Q: The target is a NERD domain-containing protein from Pirellulaceae, possibly a single domain of it, with this sequence: MNAAASFSQDEIRLAHELKAAGLPWHPRPGHYVWDGEPLIQHDSPFHDRVFFILDLKHFLRRSETIERLVESMVWLPTWEQCRVELADRSVPSNEVVAHLQATDAFANQNERLELYVLLLRTLA

The starting design is a 63-residue minibinder: SLSPTERRQLIANLRPYVAALEAAIKAYEASGGSSSESAKESYKYWKYFRDQAKEYIKELEAQ

Computed backbone of the complex, before any changes:
């Protein structure tokens, strides 16, 4: 939750699984991404290959198309972005709370990771 | 245009981004700078995006 720009290796791994499972992604300002190609030729100000989309044109200059960008990078949804995706897939708020409690996510500070787990279940 | 909720969320995401850019810039400067062209290029982009992100926050807050 804090250090919103710090994504664990488990979160990055699960984000790859979300992509492989078909999570739709429409890149826009406010999205974090993992760039494994790499397409972005400068270092991350965060860690590893994690970038933030401030200006989508910066990314499109490298990928040339939205399709190539979506193909090449991995969306790292924020907590709130996950909640929007879950709501869009008809997962009620009480089910989200129950999952976070059952996995001890608050005590382990793994809330975002567990939202990724829950979201992945909706994509089966 | 963005809803009030969307605007607040974007500002909330932009602040950690600015903080990360400022930390990266500061660390580079404290190290005396790298002779690597790759590192110098990164530094230029971090400064550019720090300024752009701060300006964007100001624009969003003015709404």
């Amino acid at each position: 939750m804090n250090a919103a720009a710090s994504f664990s290796q488990d979160e990055i791994r699960l984000a790859h699984e979300l992509k492989a499972a078909g999570l739709p992604w429409h890149p826009r300002p406010g999205h974090y991404v993992w760039d494994g190609e790499p397409l972005i030729q400068h270092d991350s100000p965060f860690h590893d290959r994690v970038f933030f989309i401030l200006d989508l044109k910066h990314f499109l200059r490298r990928s040339e198309t939205i399709e190539r960008l979506v193909e090449s990078m991995v969306w790292l949804p924020t907590w709130e972005q996950c909640r929007v995706e879950l709501a869009d897939r008809s997962v009620p708020s009480n089910e989200v709370v129950a999952h976070l409690q059952a996995t001890d996510a608050f005590a382990n500070q793994n809330e975002r990771l567990e939202l990724y787990v829950l979201l992945l279940r909706t994509l089966a | 245009s963005l809803s009030p909720t969307e605007r607040r969320q974007l500002i909330a995401n932009l602040r950690p981004y600015v903080a990360a850019l400022e930390a990266a810039i500061k660390a580079y400067e404290a190290s005396g700078g790298s002779s690597s062209e790759s590192a110098k290029e990164s530094y230029k982009y971090w400064k550019y995006f720090r300024d752009q992100a701060k300006e964007y926050i100001k624009e969003l807050e003015a709404q």

Where do the two meet?

A: Two binder helices cover a hydrophobic patch formed by the target's Pro45, Phe46, Phe52 and Leu54. From the first helix, Leu14 meets target Phe52, and Tyr17 lies across the patch. From the second, Ser42 and Trp46 hydrogen-bond to the backbone of target Asp43. All structures and outcomes here are computed, and none has been checked by experiment.

Q: The first round changes the binder by Q9I+Y17F+A53T. How does it fare?

A: It ranks far lower than the start and is dropped. Originally, Gln9 touches target Glu80, Tyr17 covers the patch and Ala53 sits against target Leu54. The variant cannot be placed reliably, so no contacts show which change is responsible.

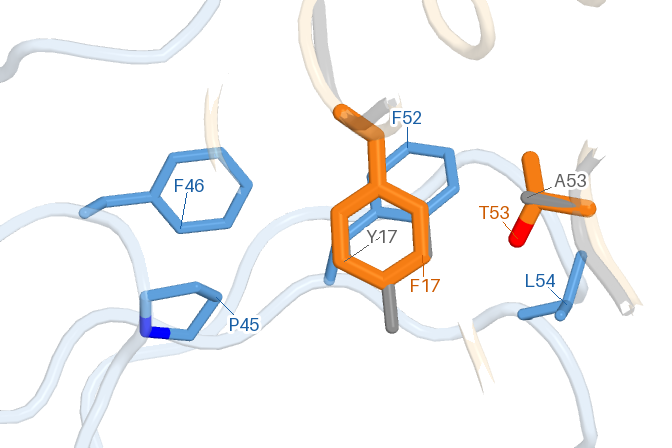
Y17F and A53T near target Pro45, Phe46, Phe52 and Leu54, with old side chains gray, new ones orange and target residues blue. In every panel, a dashed line is a polar contact in that particular model; the discussion ignores those that don't recur across predictions.

Q: What about Q9H alone?

A: It is predicted to be neutral, so the start stands. Histidine rests against target Glu80 as glutamine does, suggesting that either polar side chain can serve there.

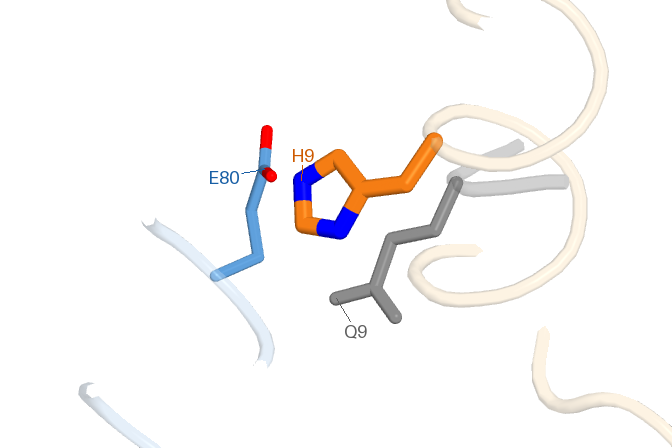
Q9H beside target Glu80.

Q: And N13H+Y17F+Y45T?

A: This scores above the start and becomes the best design so far. Where Asn13 touches only target Phe52, His13 also reaches Tyr32 and Thr78, hydrogen-bonding to Tyr32. Binder Phe17 keeps the tyrosine's partners and adds target Pro45, while the smaller Thr45 holds target His42 but gives up His58. A polar ring at 13 and a more hydrophobic one at 17 plausibly suit the patch, though the credit cannot be divided.

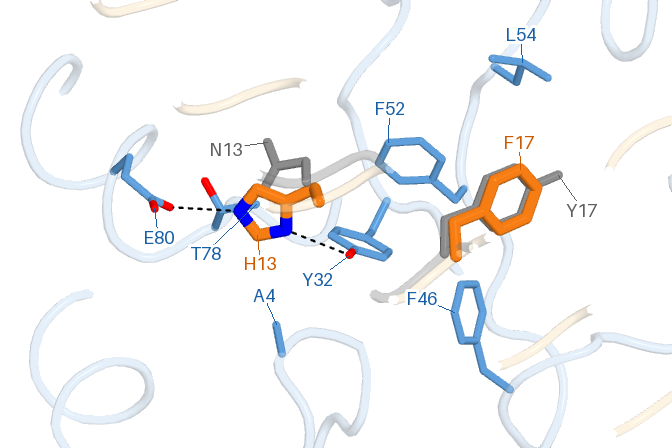
N13H and Y17F with target Tyr32, Phe46, Phe52, Leu54 and Thr78.

Q: What does A24F do?

A: It is predicted to be strongly deleterious. Ala24, on the first helix, only grazes target Pro45, and phenylalanine finds no lasting contact at all. There may be no room for a large ring at this edge.

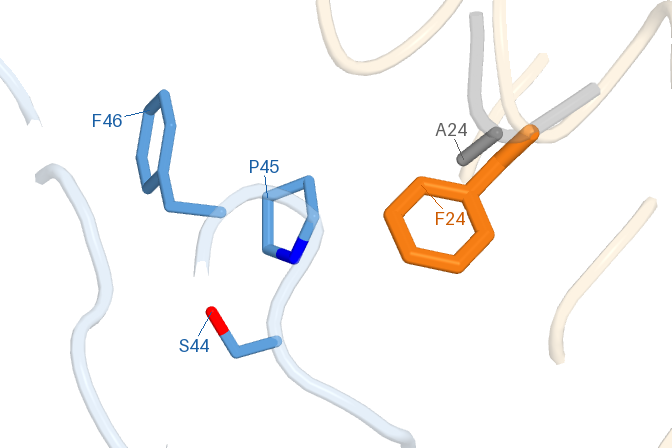
A24F near target Ser44, Pro45 and Phe46.

Q: How does E6G+L10K+F17I compare?

A: It scores far below the best design so far. Glycine removes the salt bridge from binder Glu6 to target Arg28, and Lys10 loses the leucine's light touch on target Pro29, Gly30 and Phe52. Ile17 keeps target Phe46 and Phe52 but misses Pro45 and Leu54. The lost charge pair, the thinner coverage and glycine's tendency to loosen helices could all contribute.

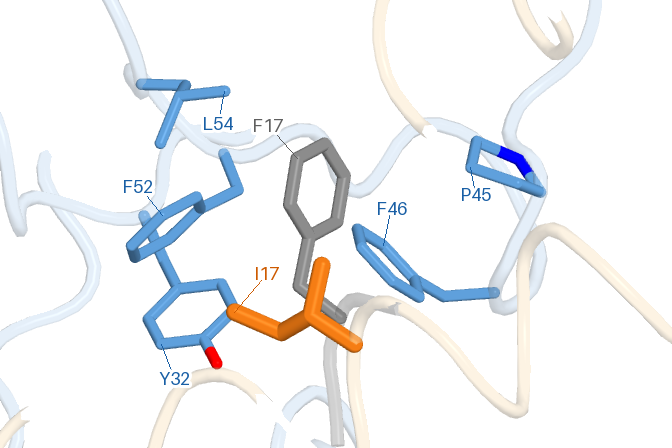
F17I among target Tyr32, Pro45, Phe46, Phe52 and Leu54.

Q: What happens with E6K+L21V+A24I?

A: The design ranks much lower. Lys6 cannot pair with the like-charged target Arg28. Val21 nearly loses target Pro45, although Ile24 now leans on it. On the second helix, Ser42 and Trp46 both lose their hydrogen bonds to target Asp43, which suggests that the binder sits differently.

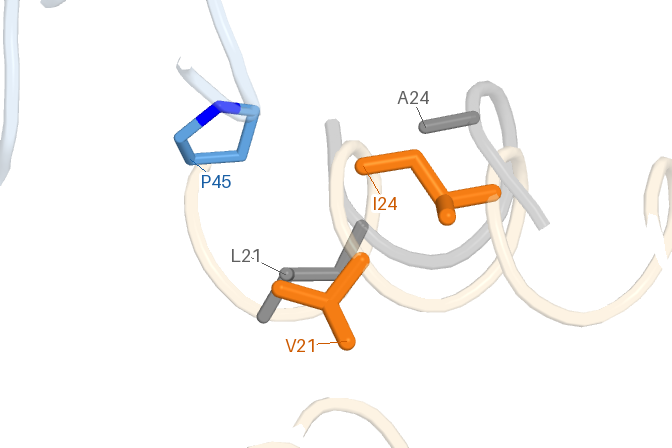
L21V and A24I around target Pro45.

Q: And L14E by itself?

A: That change is predicted to be highly deleterious. Binder Leu14 lies against target Phe52, whereas Glu14 forms a salt bridge with target Arg83 in a different binding arrangement. Burying a charge on a hydrophobic patch is costly, which probably explains the move. A new salt bridge need not mean a better interface.

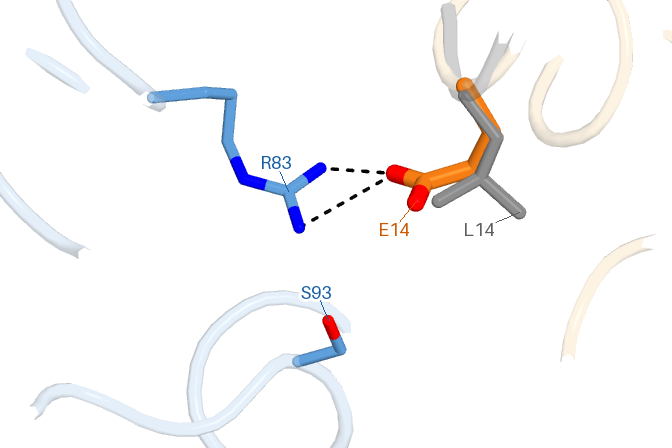
L14E with target Arg83 and Ser93, the old binder laid onto the new pose.

Q: What about Y56V?

A: It ranks about level with the best design so far, and Tyr56 stays. Valine still meets target Leu54, although binder Phe49 no longer does. The aromatic ring seems dispensable at this end of the second helix.

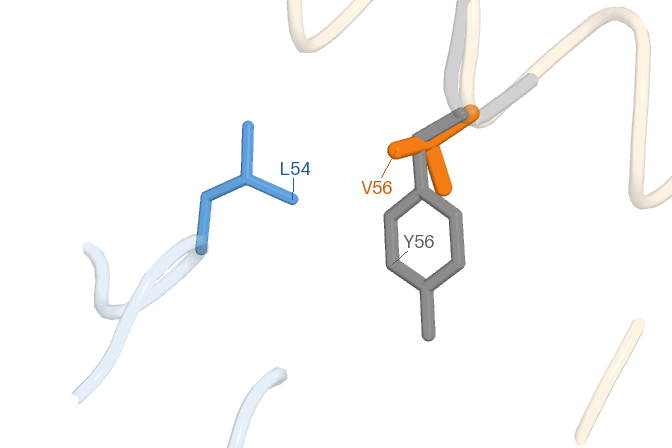
Y56V beside target Leu54.

Q: How does H13Q+L21M+W46F turn out?

A: It scores far below the best design so far. Gln13 trades the hydrogen bond to target Tyr32 for one to the backbone of Gly30. Met21 preserves the contact with target Pro45. Phenylalanine at binder position 46 still touches target Asp43 but lacks the ring NH that bonds to its backbone. Losing either original hydrogen bond may matter.

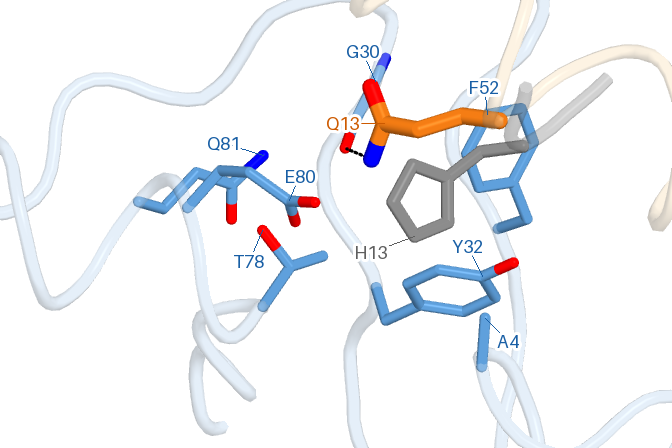
H13Q among target Gly30, Tyr32, Phe52 and Thr78.

Q: What comes of S3T+L14I+E41H?

A: The combination is predicted to be beneficial and is carried forward. Ile14 retains target Phe52 and adds Leu54. Binder His41 reaches the target's Gln41 and His42, where glutamate has no stable partner. Position 3, in a loop, makes no lasting contact either way. Broader coverage by both helices is a likely reason, but no change is isolated.

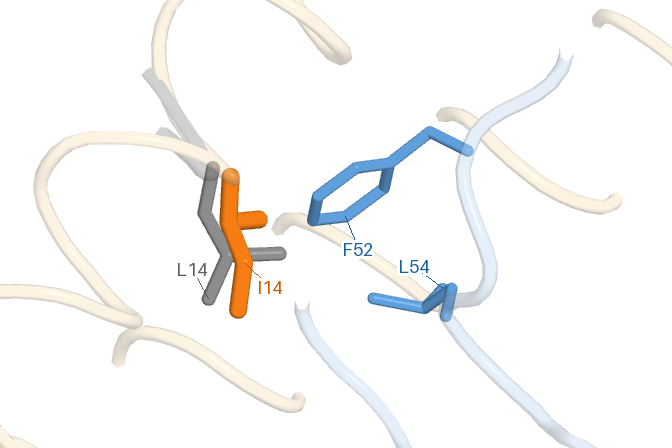
L14I against target Phe52 and Leu54.

Q: And Q9K+Q52F+A53D?

A: This ranks far lower than the best design so far. Beforehand, Gln9 meets target Glu80, Gln52 brushes target Leu54, and Ala53 rests on that same leucine. The variant has no dependable placement. Aspartate facing a hydrophobic residue is a reasonable suspect, but only that.

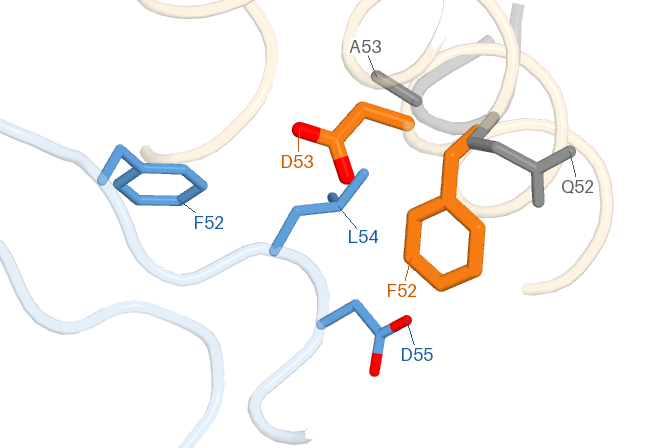
A53D and Q52F near target Phe52, Leu54 and Asp55, with the variant laid onto the earlier design's pose.

Q: What is the result of H13R+S42T+W46Y?

A: It is predicted to be strongly deleterious. His13 by now hydrogen-bonds to target Tyr32 and Glu80; arginine does neither, lying instead along Gly30, Phe52 and Gln81. Thr42 loses the serine's bond to target Asp43, and binder His41 loses its partners. Tyr46 does bond to the backbone of target Asp43 and Ser44, but apparently cannot compensate.

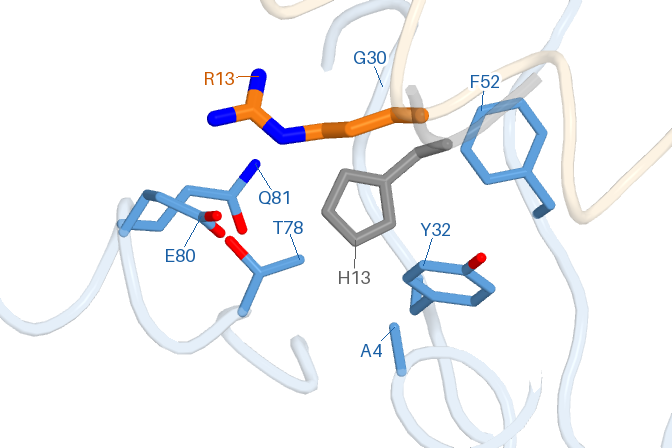
H13R with target Gly30, Tyr32, Phe52, Glu80 and Gln81.

Q: How about P16S+W46S+F49Q?

A: The variant ranks much lower. Ser16 exchanges the proline's contact with target Asn2 for faint ones nearby. Ser46 loses the tryptophan's hold on target Asp43, and Gln49 leaves target His58. Replacing large aromatics with smaller polar residues probably strips the second helix of useful surface.

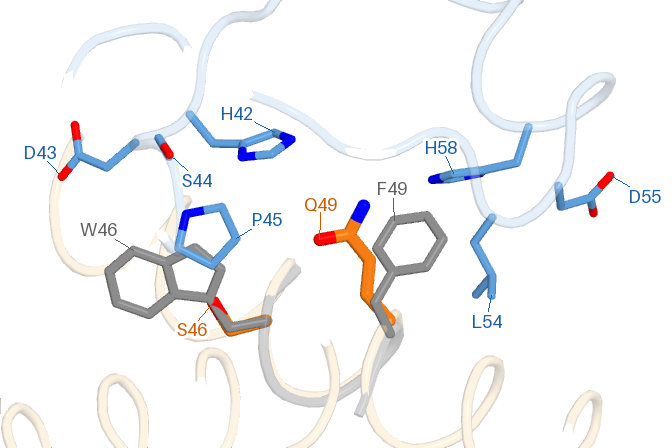
W46S and F49Q near target His42, Asp43, Leu54 and His58.

Q: And the round with L10A+I14Q+F49W?

A: It scores far below the best design so far. The changes shorten Leu10 near target Pro29, put a polar group where Ile14 meets target Phe52 and Leu54, and enlarge the ring facing target His58. No trustworthy complex emerges, though a penalty for polarity at 14 would agree with L14E.

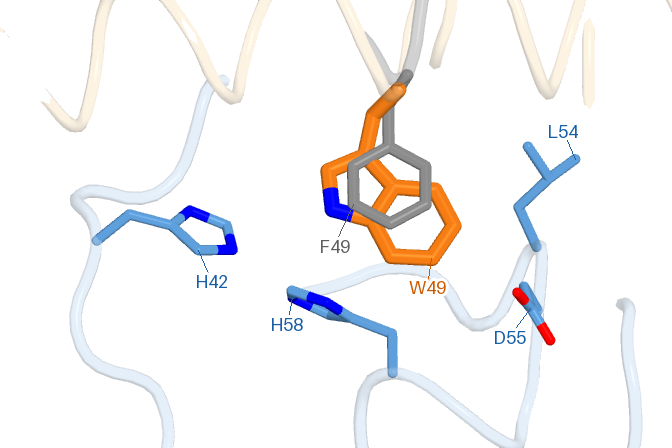
F49W near target His42, Leu54, Asp55 and His58, with the variant laid onto the earlier design's pose.

Q: Where does I14S+F17I+S42R land?

A: It too ranks far lower. Binder Ile14 and Phe17 normally share target Phe52 and Leu54, while Ser42 bonds to the backbone of target Asp43. The new contacts are too uncertain to read, but the changes may disturb both helices' footholds at once.

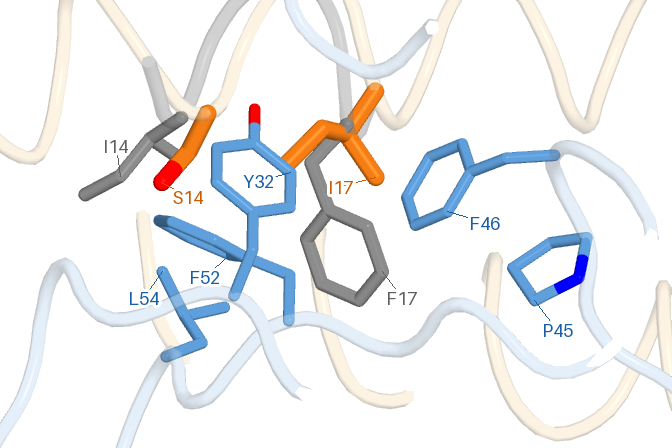
F17I and I14S with target Pro45, Phe46, Phe52 and Leu54.

Q: What does H13F+L21V+T45S do?

A: It is predicted to be very deleterious. Val21 still touches target Pro45, and Ser45 still touches target His42. Phe13 lies against target Gly30 and Glu80, but cannot make the histidine's hydrogen bonds, and binder Phe17 slips off target Pro45. A ring alone may be insufficient at 13, although the other changes could share the blame.

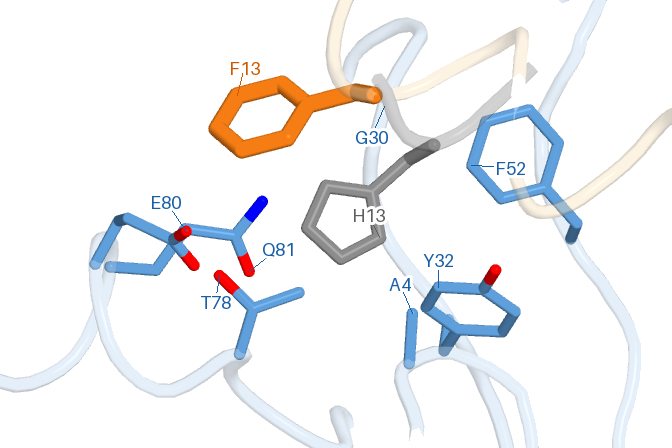
H13F among target Gly30, Tyr32, Phe52 and Glu80.

Q: And P16I?

A: It ranks higher and becomes the best design so far. Isoleucine meets target Asn2 just as proline does, and binder His41 loses target Gln41, so the contacts do not explain the gain. Proline lacks the backbone NH needed for helical hydrogen bonding, so replacing it may steady the first helix. P16S removes it too, but any benefit there could be masked by the accompanying changes.

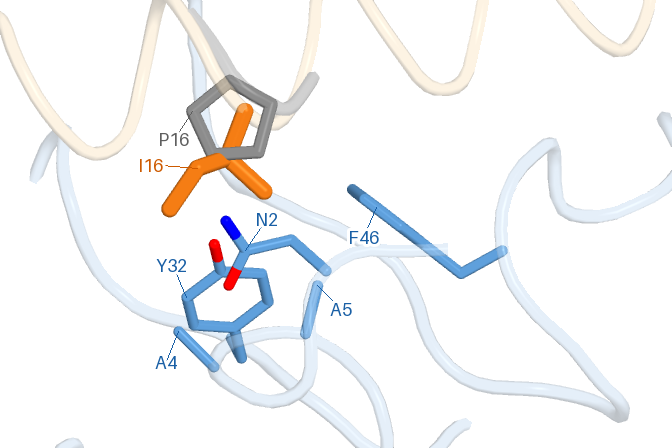
P16I near target Asn2, Ala4, Ala5, Tyr32 and Phe46.

Q: What about L21N+K44R+Q52K?

A: Together they are predicted to be neutral and are not kept. Asn21 maintains the contact with target Pro45, and binder position 44 has no steady partner before or after. Lys52 settles against target Leu54 and forms a salt bridge with Asp55. That bridge may be worth little near solvent, or may offset a cost of losing Leu21.

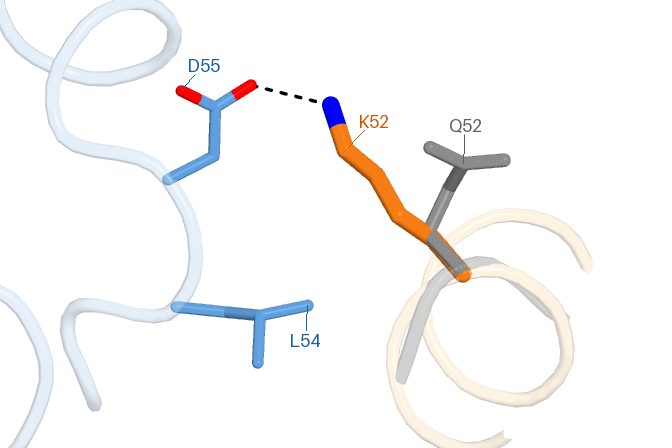
Q52K beside target Leu54 and Asp55.

Q: Which design is best overall?

A: The one combining N13H+Y17F+Y45T, S3T+L14I+E41H and P16I. It ranks far higher than the start, and its interface is predicted with confidence. Its sequence is: SLTPTERRQLIAHIRIFVAALEAAIKAYEASGGSSSESAKHSYKTWKYFRDQAKEYIKELEAQ

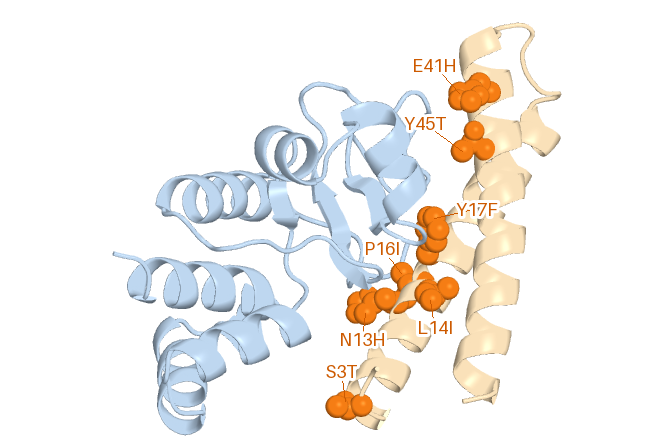
The final complex, with the target pale blue, the binder pale orange and side chains that differ from the start as orange spheres.

Q: So what does this target want from a binder?

A: The predictions favor a hydrophobic center on the first helix, with Ile14 and an aromatic Phe17 covering the target's Pro45, Phe46, Phe52 and Leu54. Beside it they favor His13, which hydrogen-bonds to target Tyr32 and Glu80, along with isoleucine over proline at 16 and a small residue at 24.

On the second helix, they favor Ser42 and Trp46 as hydrogen-bond donors to the backbone of target Asp43, Phe49 against target His58, and His41 and Thr45 beside target His42. There is some latitude at the edges, where binder position 9 accepts histidine and 56 accepts valine.

The clearest things to avoid are a negative charge at 14 and a bulky ring at 24, since each is predicted to be strongly deleterious alone. Replacing His13, shrinking Phe17, breaking the salt bridge from Glu6 to target Arg28 and losing the bonds to target Asp43 also look unfavorable, though that evidence comes from combined changes.